Substitutions in a minibinder against a Flavobacteriaceae phage integrase family protein

An isoleucine on a target helix, touched by both the second and third helices of the starting binder, was the landmark of the site studied here. The target was a phage integrase family protein from Flavobacteriaceae, possibly a single domain of it, and the binder was a 63-residue helical minibinder. All structures and binding outcomes below were predicted by computer, and none was measured.

Target sequence: MPVVLSKAEVRTFLKAPIYLKHRLMLGMLYGCGLRSYELCALRLCDVDFDRQTVFVKKQKGKVDRYLPLGKHLARGLKKHIATESPRTFLFNSQVTDNGAPRPITTTGIQWVIKENRGKVNTHKTITAHCLRHTYATHLLEAGLNIISLKELLGHAFIETTLVYLHVANTGSSHKFSPLDTLFE

Starting binder sequence: MTKREQFRELLEEGDPKAIARFLAGVLTQGTEKEVEEFTDAYDRIYKSSKNPKEALEKLKAWA

Structure prediction before any mutation:
Amino acid sequence: MPVVLSKAEVRTFLKAPIYLKHRLMLGMLYGCGLRSYELCALRLCDVDFDRQTVFVKKQKGKVDRYLPLGKHLARGLKKHIATESPRTFLFNSQVTDNGAPRPITTTGIQWVIKENRGKVNTHKTITAHCLRHTYATHLLEAGLNIISLKELLGHAFIETTLVYLHVANTGSSHKFSPLDTLFE
Amino acid sequence: MTKREQFRELLEEGDPKAIARFLAGVLTQGTEKEVEEFTDAYDRIYKSSKNPKEALEKLKAWA
């Protein structure tokens, strides 16, 4: 059985990094259930603050998905954008490619997790996958149906486009962010 | 042991948090085939069931 963090452990871990950028990277992994490479590829244009959504481009053979963006993440992301002025990618490496912006890497995400997981009083090994698994577990415990979770995690096929449209039309998927329940 | 066999054991034990943790593991770590197998079964069974008790019995029989 994969490792699952408690809500208290998540709250402590997400606040552990010194830098806002790093706190937001961890917050996106847990709050939106992203895979590491999805976070690396996330662009400024993929975040819609008015609709409170995050667009995640599909990997080969799957469908694009829209994820709810919680109010705490949205507030932090606005501050990040205002202070860092990122270009193209929401999160950029400090190392550029001849002056061109480069996105963060999965290795960089792993480093942020490793540098901060010792600040949590737990025997559990915290990884990027652990945060995504914890997101999924917390949503199911809170009563999200498994079909909605399948779509939030990016498992929908083209033939299930009608189910995807149903979730969007009901609006229920836009209201589920685990970060919003951490501060209830 | 297969994920389906493991799920059967968890259903017999009846701990809702253990079942949720397992299903989250299927969706985050499972193969595409495993994800489809479990989610198709869940969707079909809950749509054809009149109450949660009936759905649970059908899940146990499916597993």
């Amino acid at each position: 059985m994969p490792v699952v963090l408690s809500k208290a452990e998540v709250r402590t871990f997400l606040k552990a990094p010194i830098y806002l950028k790093h706190r937001l990277m961890l917050g996106m992994l847990y709050g939106c259930g992203l895979r590491s490479y999805e976070l690396c590829a996330l662009r400024l244009c993929d975040v819609d603050f008015d609709r409170q959504t995050v667009f995640v481009k599909k990997q080969k053979g799957k469908v694009d998905r829209y994820l709810p963006l919680g109010k705490h993440l949205a507030r932090g992301l606005k501050k990040h954008i205002a202070t860092e002025s990122p270009r193209t990618f929401l999160f950029n490496s400090q190392v550029t490619d001849n002056g061109a912006p480069r996105p963060i890497t999965t290795t960089g995400i792993q480093w942020v997790i490793k540098e901060n997981r010792g600040k949590v009083n737990t025997h559990k090994t915290i990884t990027a996958h652990c945060l995504r698994h914890t997101y999924a577990t917390h949503l199911l415990e809170a009563g999200l149906n498994i079909i909605s979770l399948k779509e939030l995690l990016g498992h929908a096929f083209i033939e299930t486009t009608l189910v995807y449209l149903h979730v969007a039309n009901t609006g229920s998927s836009h209201k589920f962010s685990p970060l919003d329940t951490l501060f209830e | 042991m297969t994920k389906r066999e493991q799920f059967r054991e968890l259903l017999e034990e009846g701990d809702p948090k253990a079942i949720a943790r397992f299903l989250a593991g299927v969706l985050t770590q499972g193969t595409e085939k495993e994800v489809e197998e479990f989610t198709d079964a869940y969707d079909r069974i809950y749509k054809s069931s009149k109450n949660p008790k009936e759905a649970l019995e059908k899940l146990k029989a499916w597993a």

That isoleucine, Ile146, formed a nonpolar patch with target Leu149 and Leu153, beside the charged target residue Lys150. All substitutions were made in the binder, each time on the best design so far, termed the template.

(1) The substitution p.Tyr46Gln outperformed the starting design in silico. Neither tyrosine nor glutamine at this helix 3 position kept a stable contact with the target, so the benefit was presumably indirect. Elsewhere, binder Asp43 gained a hydrogen bond to target Asn145, and binder Lys17 and Leu27 came to rest against target Glu141 and Lys150, respectively. This design became the template.

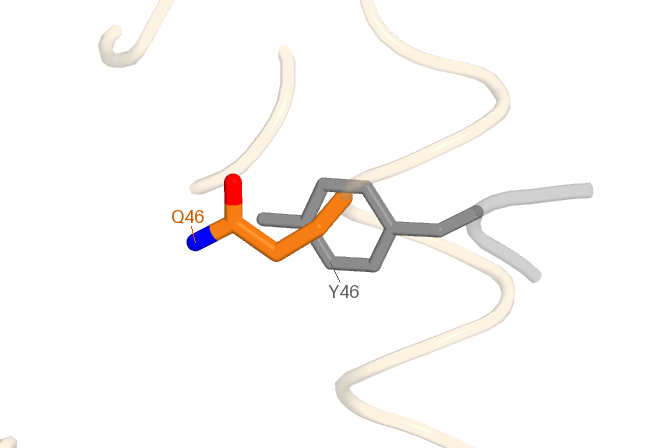
Close-up of p.Tyr46Gln, with the old side chain gray and the new one orange; target residues, otherwise blue, are too distant to be drawn. Throughout, dashed lines are the polar contacts of just the one model drawn; the discussion ignores those that don't recur across predictions.

(2) Combining p.Arg21Met, p.Gln29Trp, p.Glu36Trp and p.Lys47Leu gave a design that greatly underperformed the template in silico. In binder helix 2, Met21 and Trp29 lost their predecessors' hydrogen bonds to the target's Pro2 backbone and His129, respectively. In helix 3, Trp36 gave up a salt bridge with target Lys150 and leaned on target Ile158, while Leu47 only grazed the target. The binder shifted, and its Asp43 lost the bond to target Asn145. The missing polar contacts plausibly contributed, although no substitution was isolated.

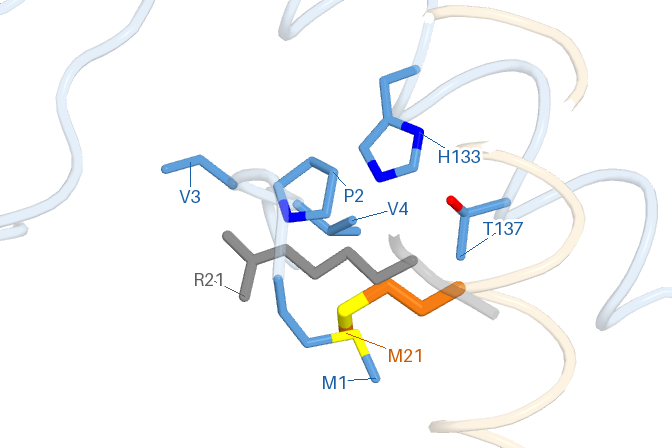
Close-up of p.Arg21Met with target Met1, Pro2, Val4 and His133.

(3) A design carrying p.Glu32Asp, p.Asp43Phe, p.Lys47Phe and p.Ala61Glu underperformed in silico. In binder helix 3, the shorter Asp32 kept the salt bridge with target Lys62 but lost the hydrogen bond to target His155. Binder Phe43 still met target Ile147 but could not hydrogen-bond to Asn145. The binder moved, with both new rings against target Tyr164, while its Glu61 in helix 4 made no lasting contact. The added aromatic contacts apparently did not offset the losses.

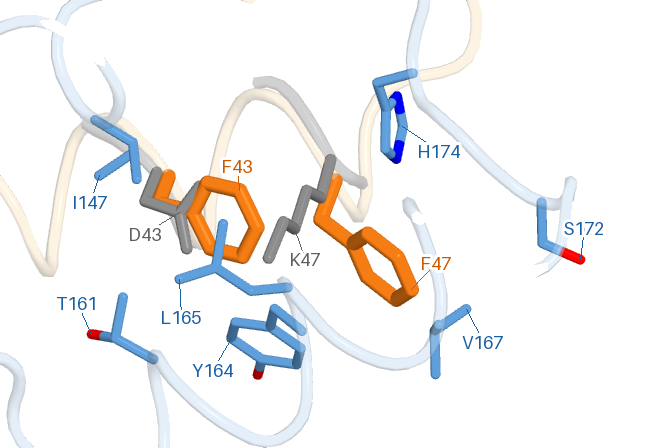
Close-up of p.Asp43Phe and p.Lys47Phe, with the old binder laid onto the new pose, near target Ile147, Tyr164, Val167 and His174.

(4) On its own, p.Asp43Ser underperformed the template in silico. Serine preserved the contact with target Ile147 but lost the hydrogen bond to target Asn145, probably because its hydroxyl has less reach than a carboxylate. This suggested that the bond was useful, in agreement with designs 2 and 3.

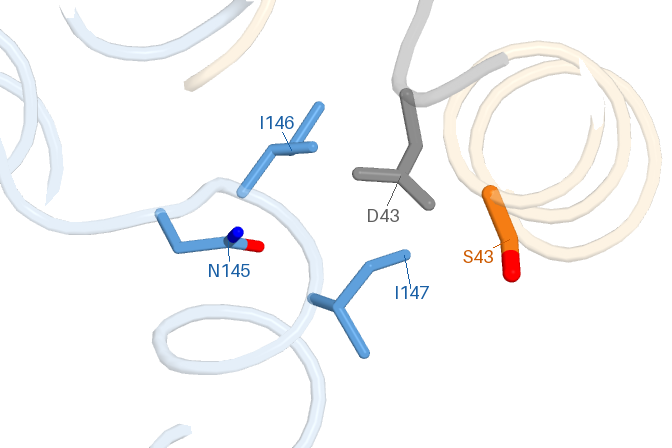
Close-up of p.Asp43Ser with target Asn145, Ile146 and Ile147.

(5) With p.Ala24Tyr, the design underperformed in silico by a wide margin. The alanine methyl group, on binder helix 2, had nestled against target Ala136 and Thr137, whereas the tyrosine variant could not be placed reliably on the target. A large ring probably did not fit where the helices approached so closely.

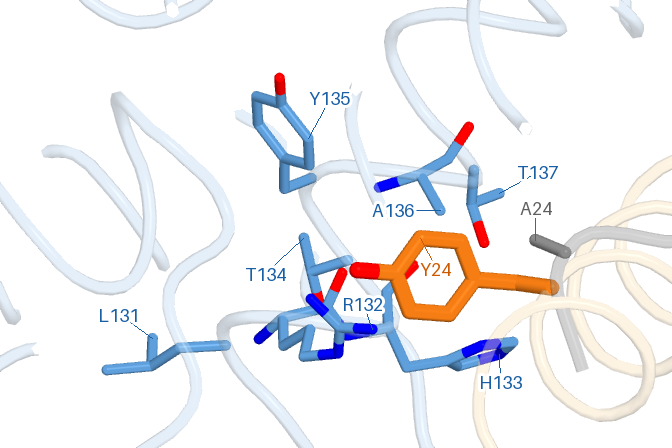
Close-up of p.Ala24Tyr, laid onto the earlier pose, with target His133, Ala136 and Thr137.

(6) Together, p.Leu10Phe, p.Ala18Ser, p.Glu36Asp and p.Tyr42Phe severely underperformed in silico. Binder Phe10 in helix 1 settled against target Met1, which Ser18 in helix 2 only brushed, as alanine had. In helix 3, Asp36 kept the salt bridge with target Lys150, and Phe42 stayed on target Ile146 while also reaching Pro178 and Leu179. Binder Lys17 left target Glu141, and binder Asp43 lost its bond to target Asn145. The latter loss may have contributed, but the contacts did not explain the size of the decline.

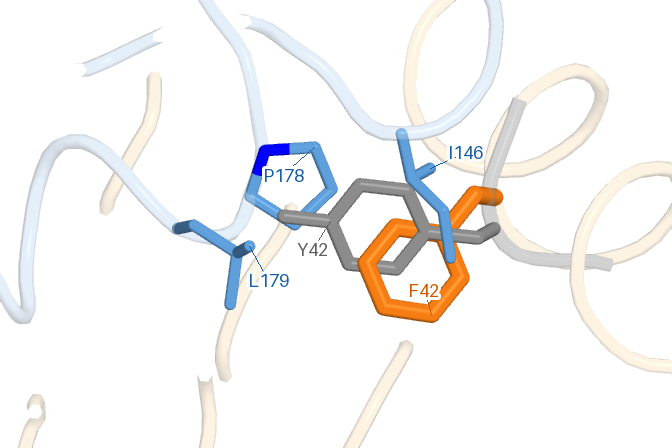
Close-up of p.Tyr42Phe, with the old binder laid onto the new pose, near target Ile146, Pro178 and Leu179.

(7) The p.Thr39Ala design outperformed the template in silico. Threonine in helix 3 had touched target Ile146 and Lys150, and alanine touched only the isoleucine. Binder Thr28 gained contact with target Leu153, while binder Lys17 left target Glu141. A small, nonpolar side chain may have let the binder settle more snugly on the hydrophobic patch. Ala39 was carried forward with Gln46.

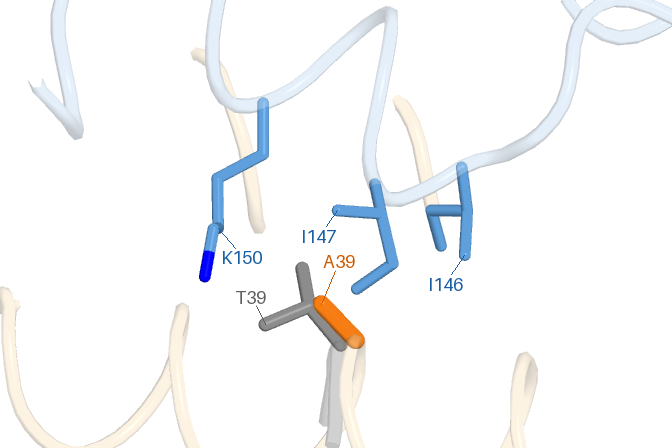
Close-up of p.Thr39Ala with target Ile146, Ile147 and Lys150.

(8) Introducing p.Leu10Met left performance in silico about unchanged. Like leucine, methionine in helix 1 only skimmed target Met1. A hydrogen bond appeared between the backbone of binder Arg21 and target His133 without evident benefit, and the template was retained.

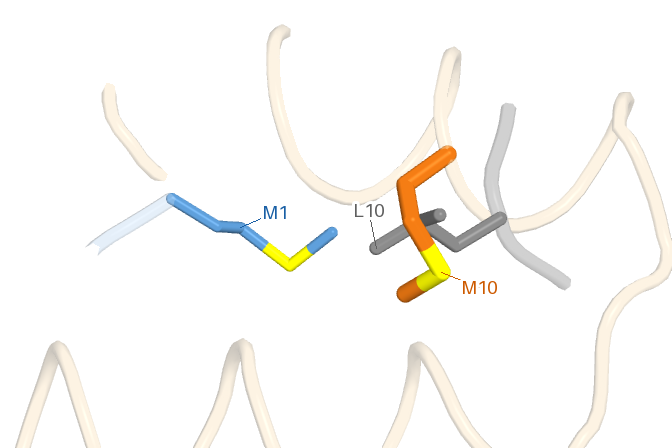
Close-up of p.Leu10Met with target Met1.

(9) The set p.Lys17Leu, p.Ala20Phe, p.Ala24Thr and p.Glu32Phe greatly underperformed in silico. Binder Lys17 and Ala20 had lain at the rim near target Glu141, Ala24 had sat against target Ala136 and Thr137, and Glu32 had bonded to target Lys62 and His155. The variant had no dependable placement, so its contacts were unknown. Crowding by the branched Thr24 would be consistent with design 5, but the other substitutions could also have been responsible.

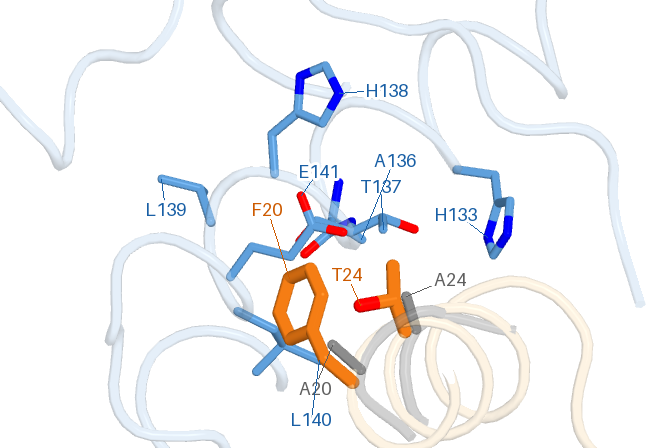
Close-up of p.Ala24Thr and p.Ala20Phe, laid onto the earlier pose, with target Ala136, Thr137, Leu140 and Glu141.

(10) A design with p.Glu32Pro, p.Glu36Asp, p.Asn51Ser and p.Ala55Met roughly matched the template in silico. Binder Pro32 lost the bonds to target Lys62 and His155, suggesting that they were dispensable in this background; proline is also often tolerated near the start of a helix. Binder Asp36 still paired with target Lys150, and the Arg21 backbone again bonded to target His133. Binder Ser51, in a loop, and Met55, in helix 4, made no lasting target contact. The substitutions were not adopted.

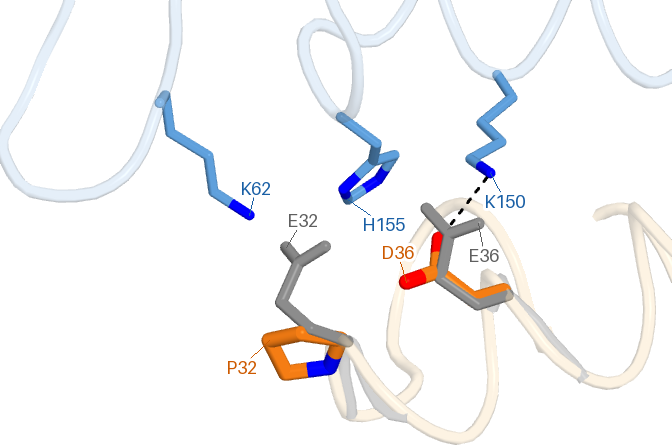
Close-up of p.Glu36Asp and p.Glu32Pro with target Lys62, Lys150 and His155.

(11) The substitution p.Leu23Arg underperformed heavily in silico. Leucine in helix 2 had rested on target Ile146, and with arginine the binder's position became uncertain. The likely cause was the cost of burying a charge against a nonpolar surface.

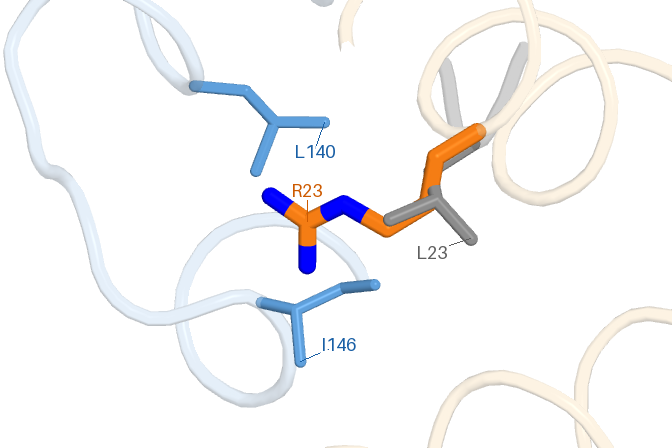
Close-up of p.Leu23Arg, laid onto the earlier pose, with target Leu140 and Ile146.

(12) Tested alone, p.Asn51Ser performed on a par with the template in silico. Neither polar side chain engaged the target steadily from this loop, and asparagine was kept.

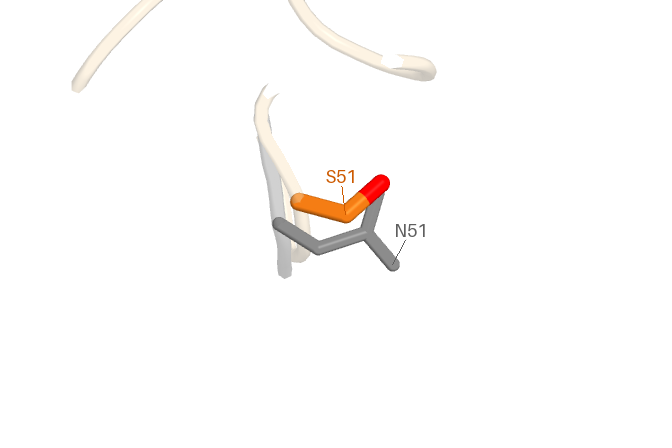
Close-up of p.Asn51Ser, with no target residue near enough to be drawn.

(13) Applying p.Lys50Arg made no appreciable difference in silico. The exchange conserved a positive charge at a loop position that lacked stable target contacts before and after. The template stayed as it was.

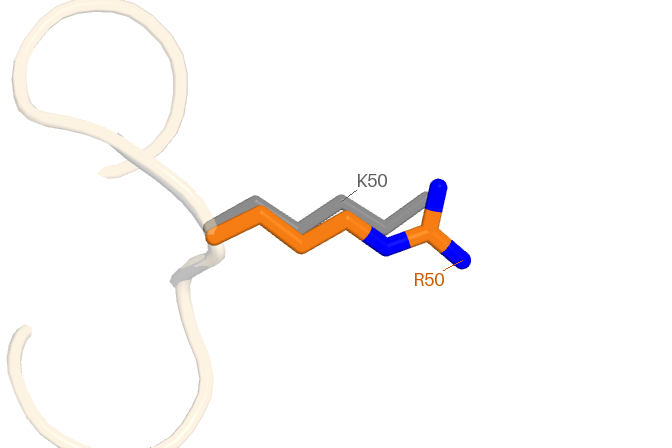
Close-up of p.Lys50Arg, with no target residue within drawing range.

(14) In combination, p.Lys3Leu, p.Leu10Val, p.Arg21Ala and p.Glu36Asp outperformed the template in silico. Binder Arg21 had lain against target Met1 and Val4, whereas Ala21 instead made a backbone hydrogen bond to target His133. Binder Asp36 preserved the salt bridge with target Lys150, and Leu3 and Val10 in binder helix 1 had no persistent target contact. Removing the long arginine may have helped helix 2 to seat, but the His133 bond had brought no gain in designs 8 and 10, and no single substitution could be credited. All four entered the template.

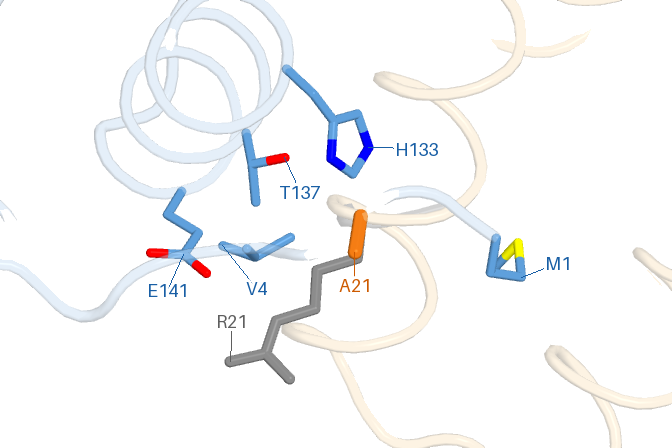
Close-up of p.Arg21Ala with target Met1, Val4, His133, Thr137 and Glu141.

(15) With p.Leu27Phe, the design underperformed in silico. Phenylalanine in helix 2 retained leucine's contacts with target Ile146, Leu149, Lys150 and Leu153, and its backbone bond to target His155. However, binder Thr28 parted from target Leu153, binder Ala39 left target Ile146, and binder Asp40 lost a salt bridge with target Lys150. The bulkier ring may have propped these residues away from the target.

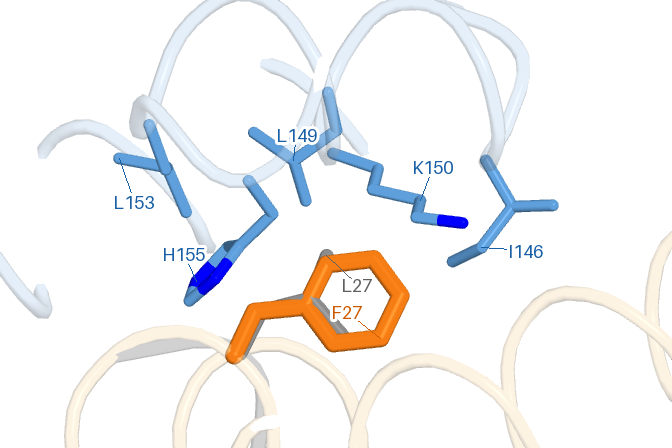
Close-up of p.Leu27Phe with target Ile146, Leu149, Lys150, Leu153 and His155.

(16) The p.Ala24Met design underperformed sharply in silico. Methionine kept the contacts with target Ala136 and Thr137 and extended to Leu140, Ile146 and Leu149. Meanwhile, binder Leu27 lost target Leu149, and binder Thr28 lost target Arg132. As with tyrosine, the position seemed to lack room, with the longer side chain gaining contacts at its neighbors' expense.

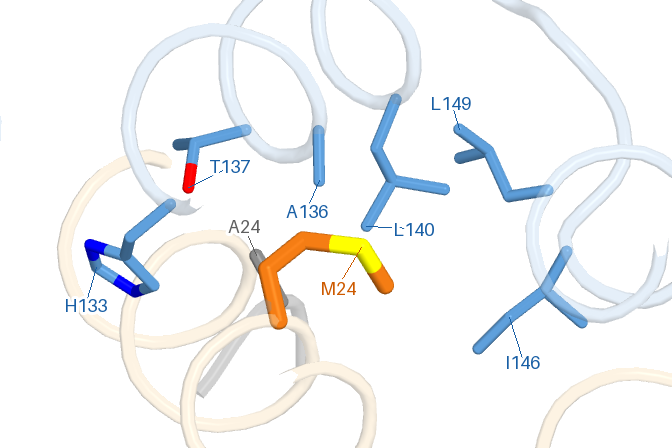
Close-up of p.Ala24Met with target Ala136, Thr137, Leu140, Ile146 and Leu149.

Design 14 was the best overall, carrying p.Lys3Leu, p.Leu10Val, p.Arg21Ala, p.Glu36Asp, p.Thr39Ala and p.Tyr46Gln. It far outperformed the starting design in silico, and its interface was predicted with confidence.

Final binder sequence: MTLREQFREVLEEGDPKAIAAFLAGVLTQGTEKEVDEFADAYDRIQKSSKNPKEALEKLKAWA

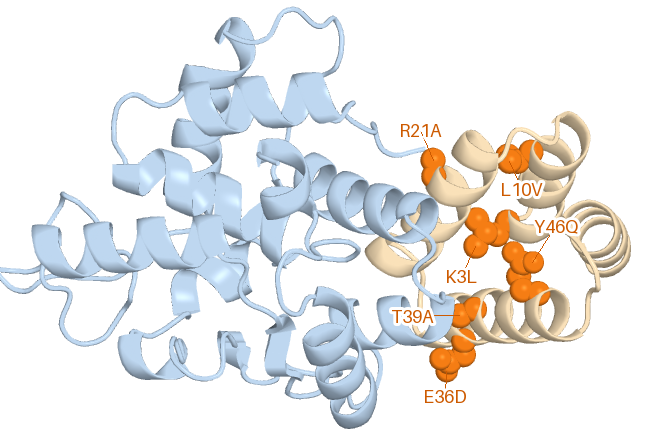
The whole final complex, with the target pale blue, the binder pale orange and the side chains that differ from the start as orange spheres.

The predictions favored a closely fitted nonpolar core on binder helices 2 and 3, with Leu23, Leu27, Ala39 and Tyr42 gathered around target Ile146. Leucine was preferred to arginine at position 23 and to phenylalanine at 27. Alanine was preferred at 39 and especially at 24, opposite target Ala136 and Thr137. Around this core, the favored design bonded to target His133 and His155 through its helix 2 backbone, offered acidic residues at 36 and 40 to target Lys150, and kept Asp43 within reach of target Asn145. Either acid could form the salt bridge at binder position 36, Glu32 appeared replaceable in one combination, and loop positions 50 and 51 tolerated conservative changes. Glutamine was favored over tyrosine at 46 despite lacking a direct contact. The predictions argued against enlarging binder residue 24 or 27, placing a positive charge at 23, and giving up the Asp43 hydrogen bond, even in return for more hydrophobic contact at the rim.